# Shaping a nanobody against a DnaB-like helicase domain

The target is an Escherichia protein containing a DnaB-like helicase N-terminal domain, and the sequence shown may cover only part of the protein.

Target sequence: MAEVSVLCAYEAEQAVLGGLMLENERWDEVVLILNPDDFYVAPHRAIFRAMSELAVNGQPLDLITLSEHLEHQGRLDVLGGFAYLAELSKNTPSAANIMAYAGIVVEKSVLRQLQATGNTLIADVAAPNATSRDVLDTAERRLFVLAQNRTLRERTEASLSSALDTVLQQLESVL

The binder is a nanobody of 113 residues, numbered sequentially along the chain rather than by an antibody scheme.

Starting binder: DVQLVESGGGLVQPGGSLRLSCAASESISDDDDMAWYRQGPGEQRELVAVIWDGVPPGYADSVKGRFTISRDNAKNMVYLLMSNLRPEDTAVYYCNRWEGEPWGQGTQVTVSS

Folding the sequences together gives this model.
């Protein structure tokens, strides 16, 4: 219980979801670095997936549209109902820092995956017939995957920022 | 093929209780969110309860306070404790992963008034 809650950014997760409901256009930036599985809180994962479904269909992510989407699917009640979605929107005053919050969610997600890898390593060492070769190979593979995924997210975010800077510089030079 | 085996259904009087069980033929991960659904006569399958990892379970409004979902990951079991049953709870009950496959045969619950 306690060690899992330390690796959860509950308020940051709420701020991302609330911010997306307030400023739907921020979806395009958030989805580049954040996947549903990065959310620790399972209802938050389901809400983010529902937002993805709406976004793919060109629909808004506001409180009313999101809640009707979930209700039509029969999922709204089990996710906390309209009241919880309203709470998310109400408790998020602005989407200005949404990317910073998304980064916190990602960071906690990576730390949870590292902790799981460590726990698996401890279990693999203790397993019957464990060999150092097999345990090392498995641990290296798991860590390589985690490192590769983090690098891809960092490159994607930097590429977007760099592209925006380039466009702004090009506009300035034409003037 | 992965199977989900529901059991524990039966005929009960209004106000009675039943505990439904769901056994998976393969291991279910601690990360898997599990759900109970039901389908009444002439109705579409509807979501009844979901057991989430790390947060309190969710319930349909129609069963809140009467049904309790639980799990035993060591045994790959999910349960639905149904109390204060009503005739409208009459349905075939299914378990599944949240938004998942496969579907079992279900277990019939009949609440006769």
């Amino acid at each position: 219980m306690a060690e899992v809650s330390v690796l959860c950014a509950y308020e940051a997760e709420q701020a991302v979801l609330g911010g997306l409901m307030l400023e739907n256009e921020r979806w395009d930036e958030v989805v580049l670095i954040l996947n549903p599985d990065d959310f620790y809180v399972a209802p938050h994962r389901a809400i983010f997936r529902a937002m993805s479904e709406l976004a793919v269909n060109g629909q808004p992510l506001d409180l009313i549209t999101l809640s009707e989407h979930l209700e039509h699917q029969g999922r709204l009640d089990v996710l906390g109902g309209f009241a919880y979605l309203a709470e998310l929107s109400k408790n998020t005053p602005s989407a200005a820092n949404i990317m910073a919050y998304a980064g916190i969610v990602v960071e906690k997600s990576v730390l949870r995956q590292l902790q799981a890898t460590g726990n698996t390593l401890i279990a693999d060492v203790a397993a019957p017939n464990a060999t150092s070769r097999d345990v090392l190979d498995t641990a290296e593979r798991r860590l390589f995957v985690l490192a590769q995924n983090r690098t891809l997210r960092e490159r994607t975010e930097a590429s977007l920022s760099s592209a925006l800077d380039t466009v702004l510089q090009q506009l300035e030079s034409v003037l | 093929d992965v199977q989900l085996v529901e059991s524990g259904g039966g005929l009960v009087q209004p106000g009675g209780s039943l505990r439904l069980s769901c056994a998976a033929s393969e291991s279910i991960s601690d990360d898997d969110d599990m759900a109970w659904y039901r389908q009444g006569p002439g109705e579409q399958r509807e979501l009844v309860a979901v057991i989430w990892d790390g947060v309190p379970p969710g319930y349909a409004d129609s069963v809140k306070g009467r049904f309790t979902i639980s799990r035993d990951n060591a045994k790959n079991m999910v349960y639905l404790l149904m109390s204060n049953l009503r005739p409208e709870d009459t349905a075939v009950y299914y378990c599944n992963r949240w938004e998942g496959e496969p579907w079992g045969q279900g277990t019939q619950v009949t609440v006769s008034s």

The site is largely helical. In the starting model, the target's A42, P43, V78 and L79 offer a nonpolar surface to the binder's W52, while the target's R45 and R75 pair with acidic binder residues.

All structures and binding effects here come from calculation, not experiment. Each trial makes one mutation in the parent sequence, the best design so far, and only an improvement is carried forward.

## Trial 1: E99R

The binder's E99, in CDR3, forms a salt bridge with the target's R75, and E99R reverses its charge. If tested, the variant is predicted to come out far behind the parent sequence. No reliable binding arrangement emerges, probably because an attraction becomes a repulsion between two arginines.

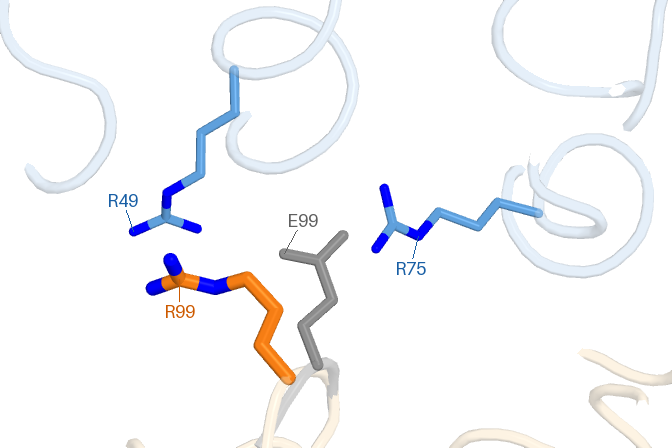
E99R laid onto the parent's pose near R49 and R75, with the old side chain gray, the new one orange and target residues blue. Throughout, dashed lines are the polar contacts of just the one model drawn; a bond that most other predictions lack is treated as absent in the text.

## Trial 2: G58L

G58, in the binder's CDR2, only grazes the target's V78. G58L adds a branched hydrophobic side chain. Against the parent sequence, the variant loses heavily on predicted affinity. Its placement on the target is uncertain, so contacts cannot supply a reason.

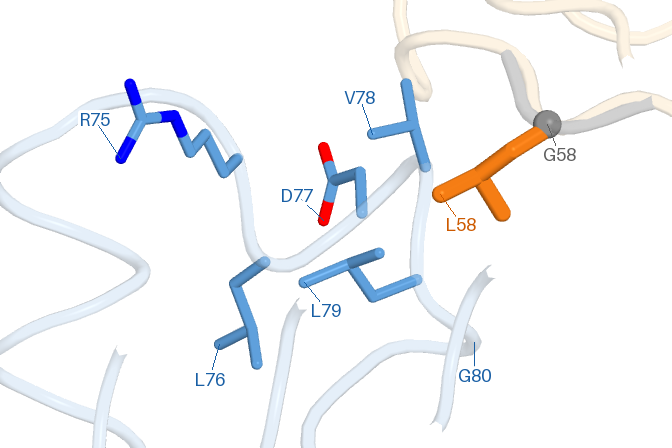
G58L laid onto the parent's pose, beside target residues R75 through G80.

## Trial 3: V50Y

V50Y puts a large aromatic residue in CDR2, where valine rests against the target's V78. The calculation gives much weaker binding. The model cannot settle on a complex, which suggests that there is too little room for a tyrosine ring.

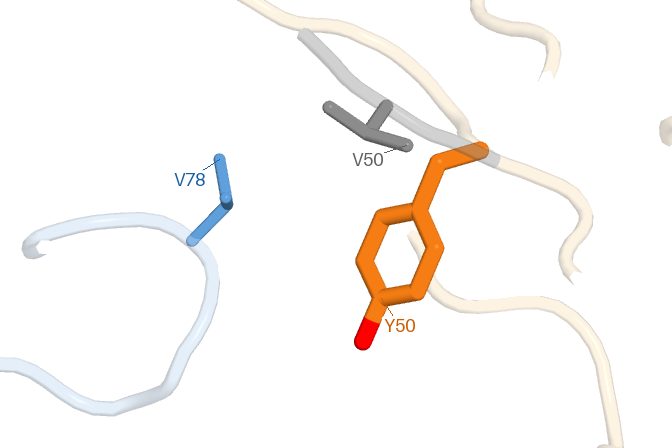
V50Y with the target's V78.

## Trial 4: V55N

V55, also in CDR2, lies against the target's P43. V55N substitutes a polar amide. If this mutation is made, the binder is expected to bind worse. N55 makes only glancing contact with the target's V41, A42 and P43, and the binder's W52 loses its hydrogen bond to the target's V78 backbone. An amide is probably a poor match for this nonpolar patch.

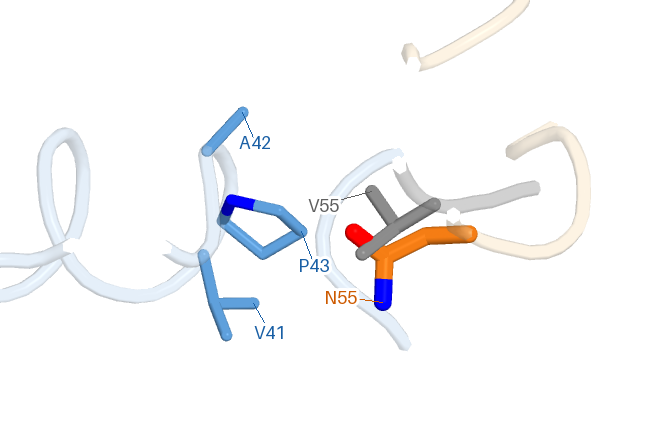
V55N with the target's V41, A42 and P43.

## Trial 5: G58W

G58W replaces the glycine that skims the target's V78 with the largest side chain. The model expects binding to hold roughly steady, so the glycine stays. The binder shifts, with W58 meeting the target's D77 and V78, and W98 reaching the target's A46. Meanwhile V50 leaves the target's V78, and W52 loses both its hydrogen bond there and its contact with the target's L79. Gains and losses appear to cancel.

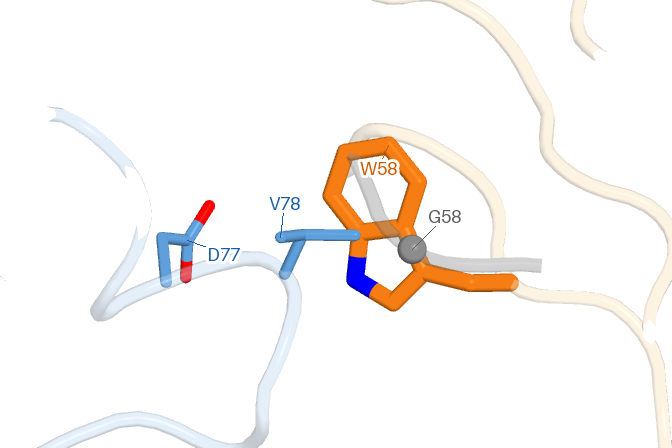
G58W with the target's D77 and V78.

## Trial 6: G58A

G58A adds just a methyl group to the same glycine at the edge of the target's V78. This variant is predicted to be a far weaker binder than the parent sequence, and it finds no dependable position. Bulk alone cannot be the cause, since tryptophan is tolerated. Glycine's backbone freedom may matter, with tryptophan compensating through new contacts.

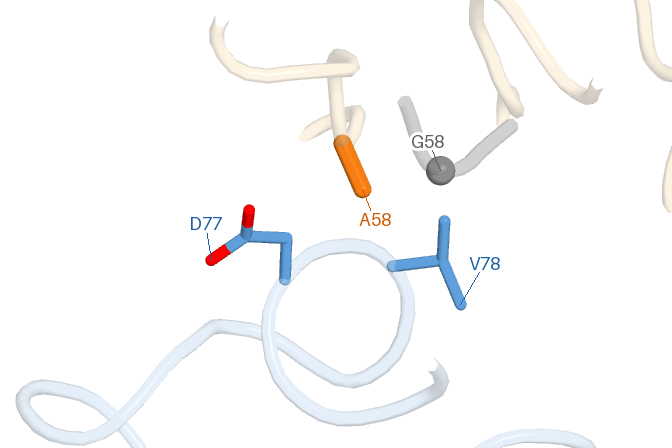
G58A with the target's D77 and V78.

## Trial 7: V55F

V55F exchanges the valine on the target's P43 for an aromatic ring. If tested, it should come out ahead, according to the model, and it becomes the parent sequence. F55 keeps P43 and adds the target's V41, L79, G80 and Y84, although the binder's D61 no longer packs against the target's D77. The ring seems to span a hydrophobic patch that valine is too short to cover.

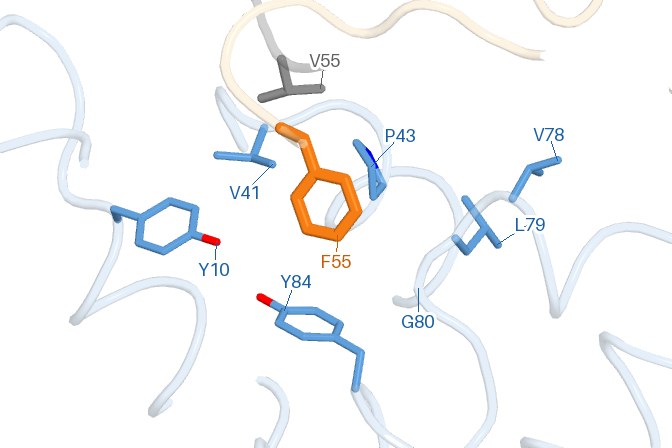
V55F among target residues including V41, P43, L79, G80 and Y84.

## Trial 8: F55L

F55L trades the ring lying across the target's V41, P43, L79, G80 and Y84 for an aliphatic side chain. Against the parent sequence, the variant loses by a wide margin on predicted affinity. No trustworthy complex is obtained, suggesting that hydrophobicity without the ring's size and flat shape is insufficient.

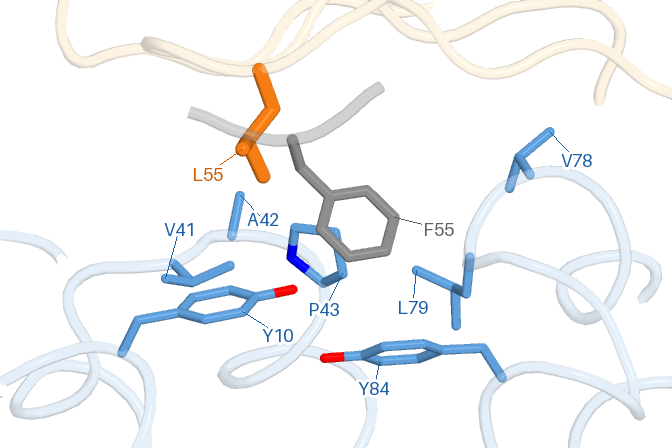
F55L near the target's V41, P43, L79 and Y84.

## Trial 9: F55D

F55D places a short, negatively charged side chain where phenylalanine covers that same patch. Computed binding is much weaker, and the binder's position is left unresolved. Aspartate would give up the ring's packing and probably pay to shed water against a nonpolar surface.

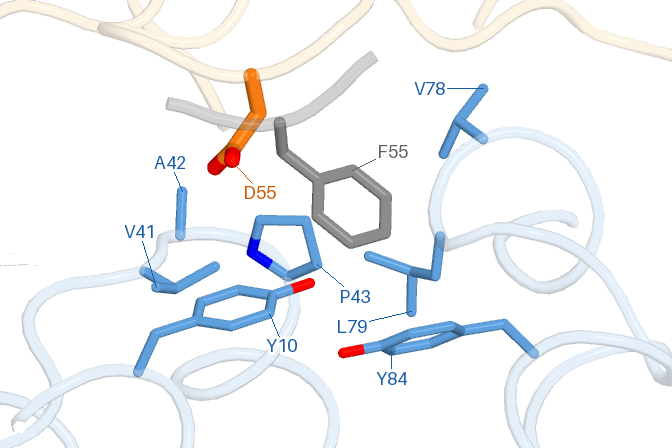
F55D near the target's V41, P43, L79 and Y84.

## Trial 10: V50A

V50A trims the CDR2 valine that presses on the target's V78. With this mutation, the binder is predicted to bind better, and the variant becomes the parent sequence. A50 hardly reaches V78, and the binder's W98 also loses contact with it. In exchange, the binder's D33, L47 and D53 gain packing against the target's A42, R75 and Y40, respectively. A smaller residue may let the surrounding surface settle more closely, which also fits the result for tyrosine.

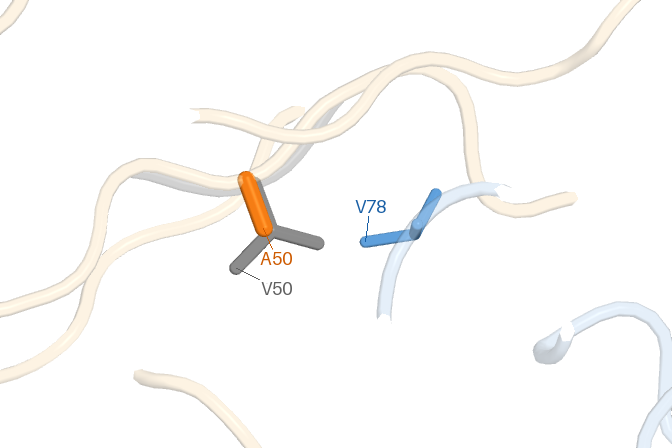
V50A with the target's V78.

## Trial 11: D33L

D33, in the binder's CDR1, touches the target's A42 and forms a salt bridge with R45. D33L removes its charge at similar size. The model expects binding to fall sharply and offers no convincing arrangement. The likely cost is the salt bridge, which leucine cannot form.

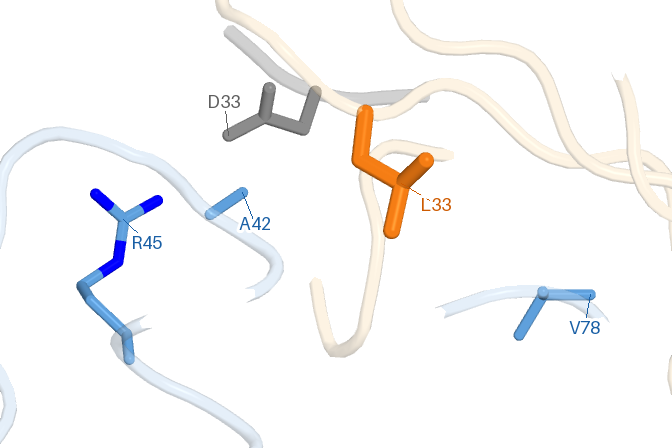
D33L with the target's A42, R45 and V78.

## Trial 12: G58R

G58R introduces a long, positive side chain where glycine brushes the target's V78. The variant is predicted to be a much weaker binder than the parent sequence. The target's acidic D77 is nearby, but no reliable complex forms to show a pairing. As with leucine and alanine, the loss of glycine may go uncompensated.

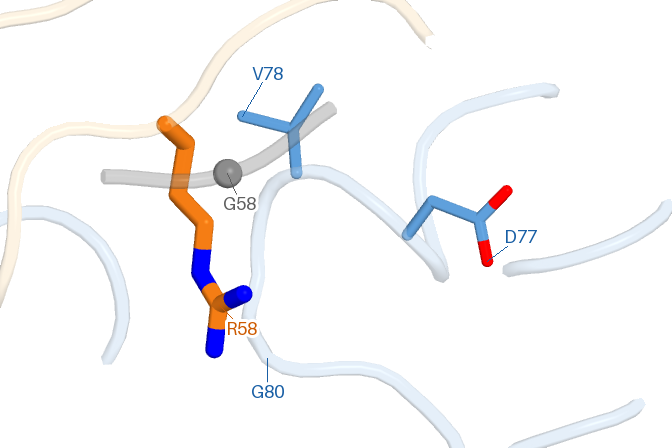
G58R with the target's D77, V78 and G80.

## Trial 13: F55I

F55I substitutes a β-branched side chain for the ring that bridges the target's V41 and P43 to L79, G80 and Y84. In a test, it is expected to finish far behind the parent sequence. I55 retains only V41 and P43, and the binder's D33 and D53 lose their packing against the target's A42 and Y40. Isoleucine apparently covers just one side of the patch.

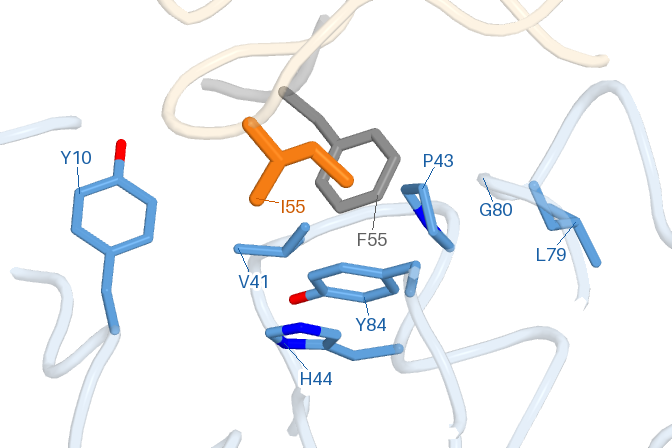
F55I among target residues including V41, P43, L79 and Y84.

## Trial 14: G54L

G54, in CDR2, makes faint contact with the target's Y10 and V41. G54L gives it a hydrophobic side chain. The variant wins on predicted affinity and takes over as the parent sequence. L54 nestles against the target's V6, C8 and Y40, while the binder's W52 loses its hydrogen bond to the target's V78 backbone. The newly covered nonpolar surface probably outweighs that loss.

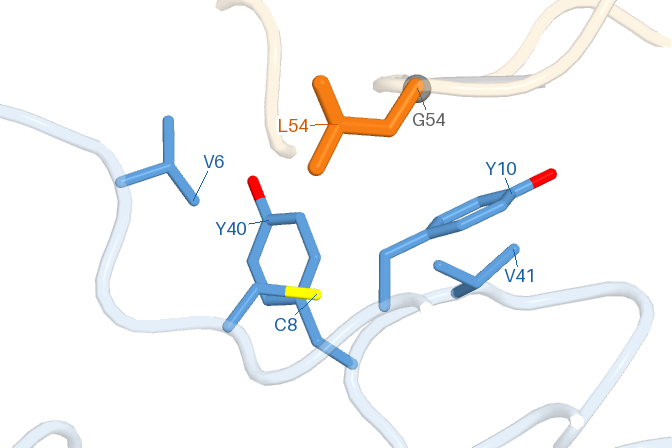
G54L with the target's V6, C8, Y10, Y40 and V41.

## Trial 15: D33W

D33W puts a bulky ring in place of the aspartate that contacts the target's A42 and pairs with R45. The computed result is far weaker binding, with no well-defined complex. Leucine and tryptophan differ greatly in size but both lack the charge, pointing again to the salt bridge.

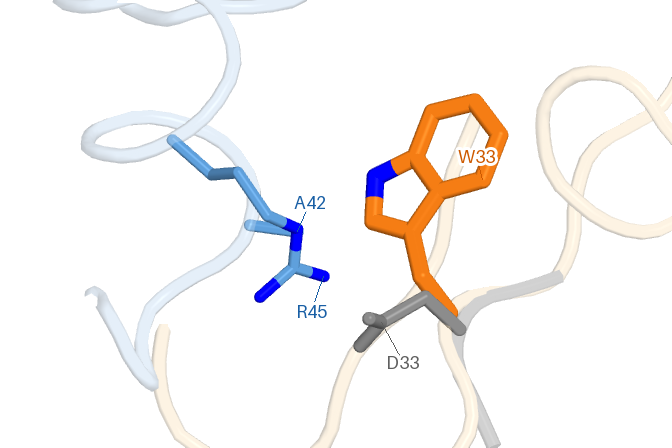
D33W laid onto the parent's pose beside the target's A42 and R45.

## Trial 16: Y59E

Y59, in CDR2, lies at the fringe of the target's D77 and V78. Y59E makes it acidic. The binder is predicted to bind about equally well, so the tyrosine stays. E59 remains just as peripheral, which may explain the tolerance. The binder's W52 regains its hydrogen bond to the target's V78, and K64 forms a salt bridge with the target's D77, but neither brings a clear net benefit.

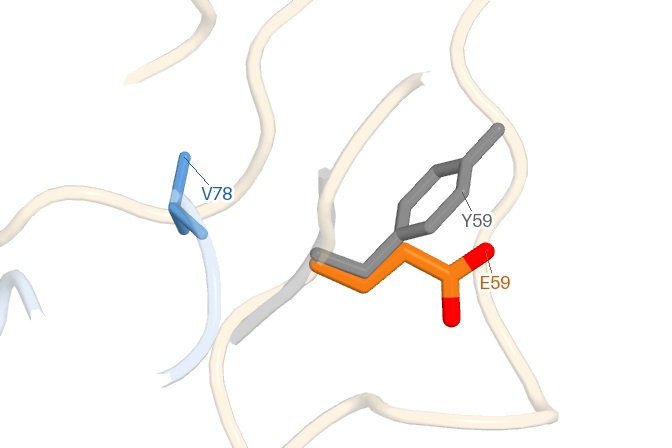
Y59E with the target's V78.

## Trial 17: F55S

F55S leaves a small hydroxyl side chain where the ring contacts the target's V41, P43, L79, G80 and Y84. The model expects binding to fall, and phenylalanine is retained. S55 only skims V41 and P43, so lost packing is the likely cause. The contacts do not explain why serine costs less than leucine or isoleucine, though those trials use earlier parent sequences.

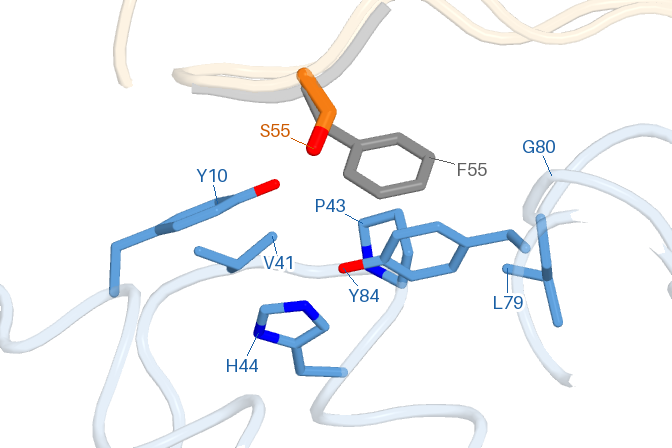
F55S among target residues including V41, P43, L79 and Y84.

## The resulting design

The best design comes from trial 14 and carries V50A, G54L and V55F, all in CDR2. It is predicted to bind far better than the starting nanobody, and its interface is modelled with confidence.

Final binder: DVQLVESGGGLVQPGGSLRLSCAASESISDDDDMAWYRQGPGEQRELVAAIWDLFPPGYADSVKGRFTISRDNAKNMVYLLMSNLRPEDTAVYYCNRWEGEPWGQGTQVTVSS

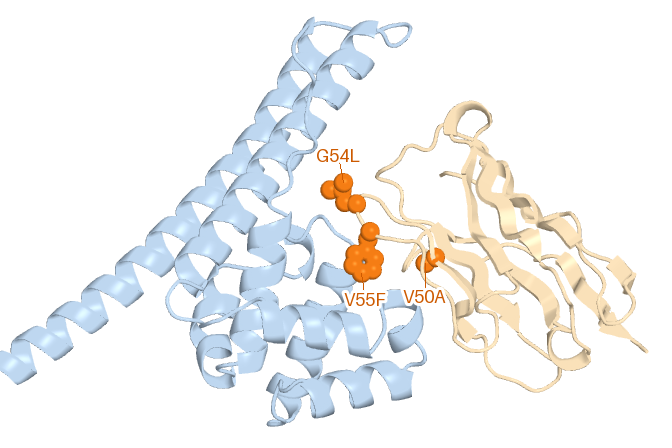
The final complex, with the target pale blue, the binder pale orange and side chains that differ from the start as orange spheres.

## What this target wants from a binder

The predictions favor a hydrophobic CDR2 center. The binder's F55 covers the target's V41, P43, L79, G80 and Y84, and no other residue tried there matches this aromatic ring. Leucine at binder position 54 extends the interface to the target's V6, C8 and Y40. W52, never varied, lies on the target's A42, P43, V78 and L79, with the binder's L47 and W98 adding packing around the target's R75.

They also favor acidic partners for the target's arginines: D33 for R45, and E99 for R75 and, in the final model, R49. Binder position 50 does best with a small side chain, while position 59 tolerates either tyrosine or glutamate.

The changes to avoid, by these predictions, are hydrophobic residues at 33, a positive charge at 99, a bulky ring at 50, and polar or aliphatic replacements at 55. Position 58 is best left as glycine, since tryptophan only breaks even and the other substitutions tried carry large predicted losses.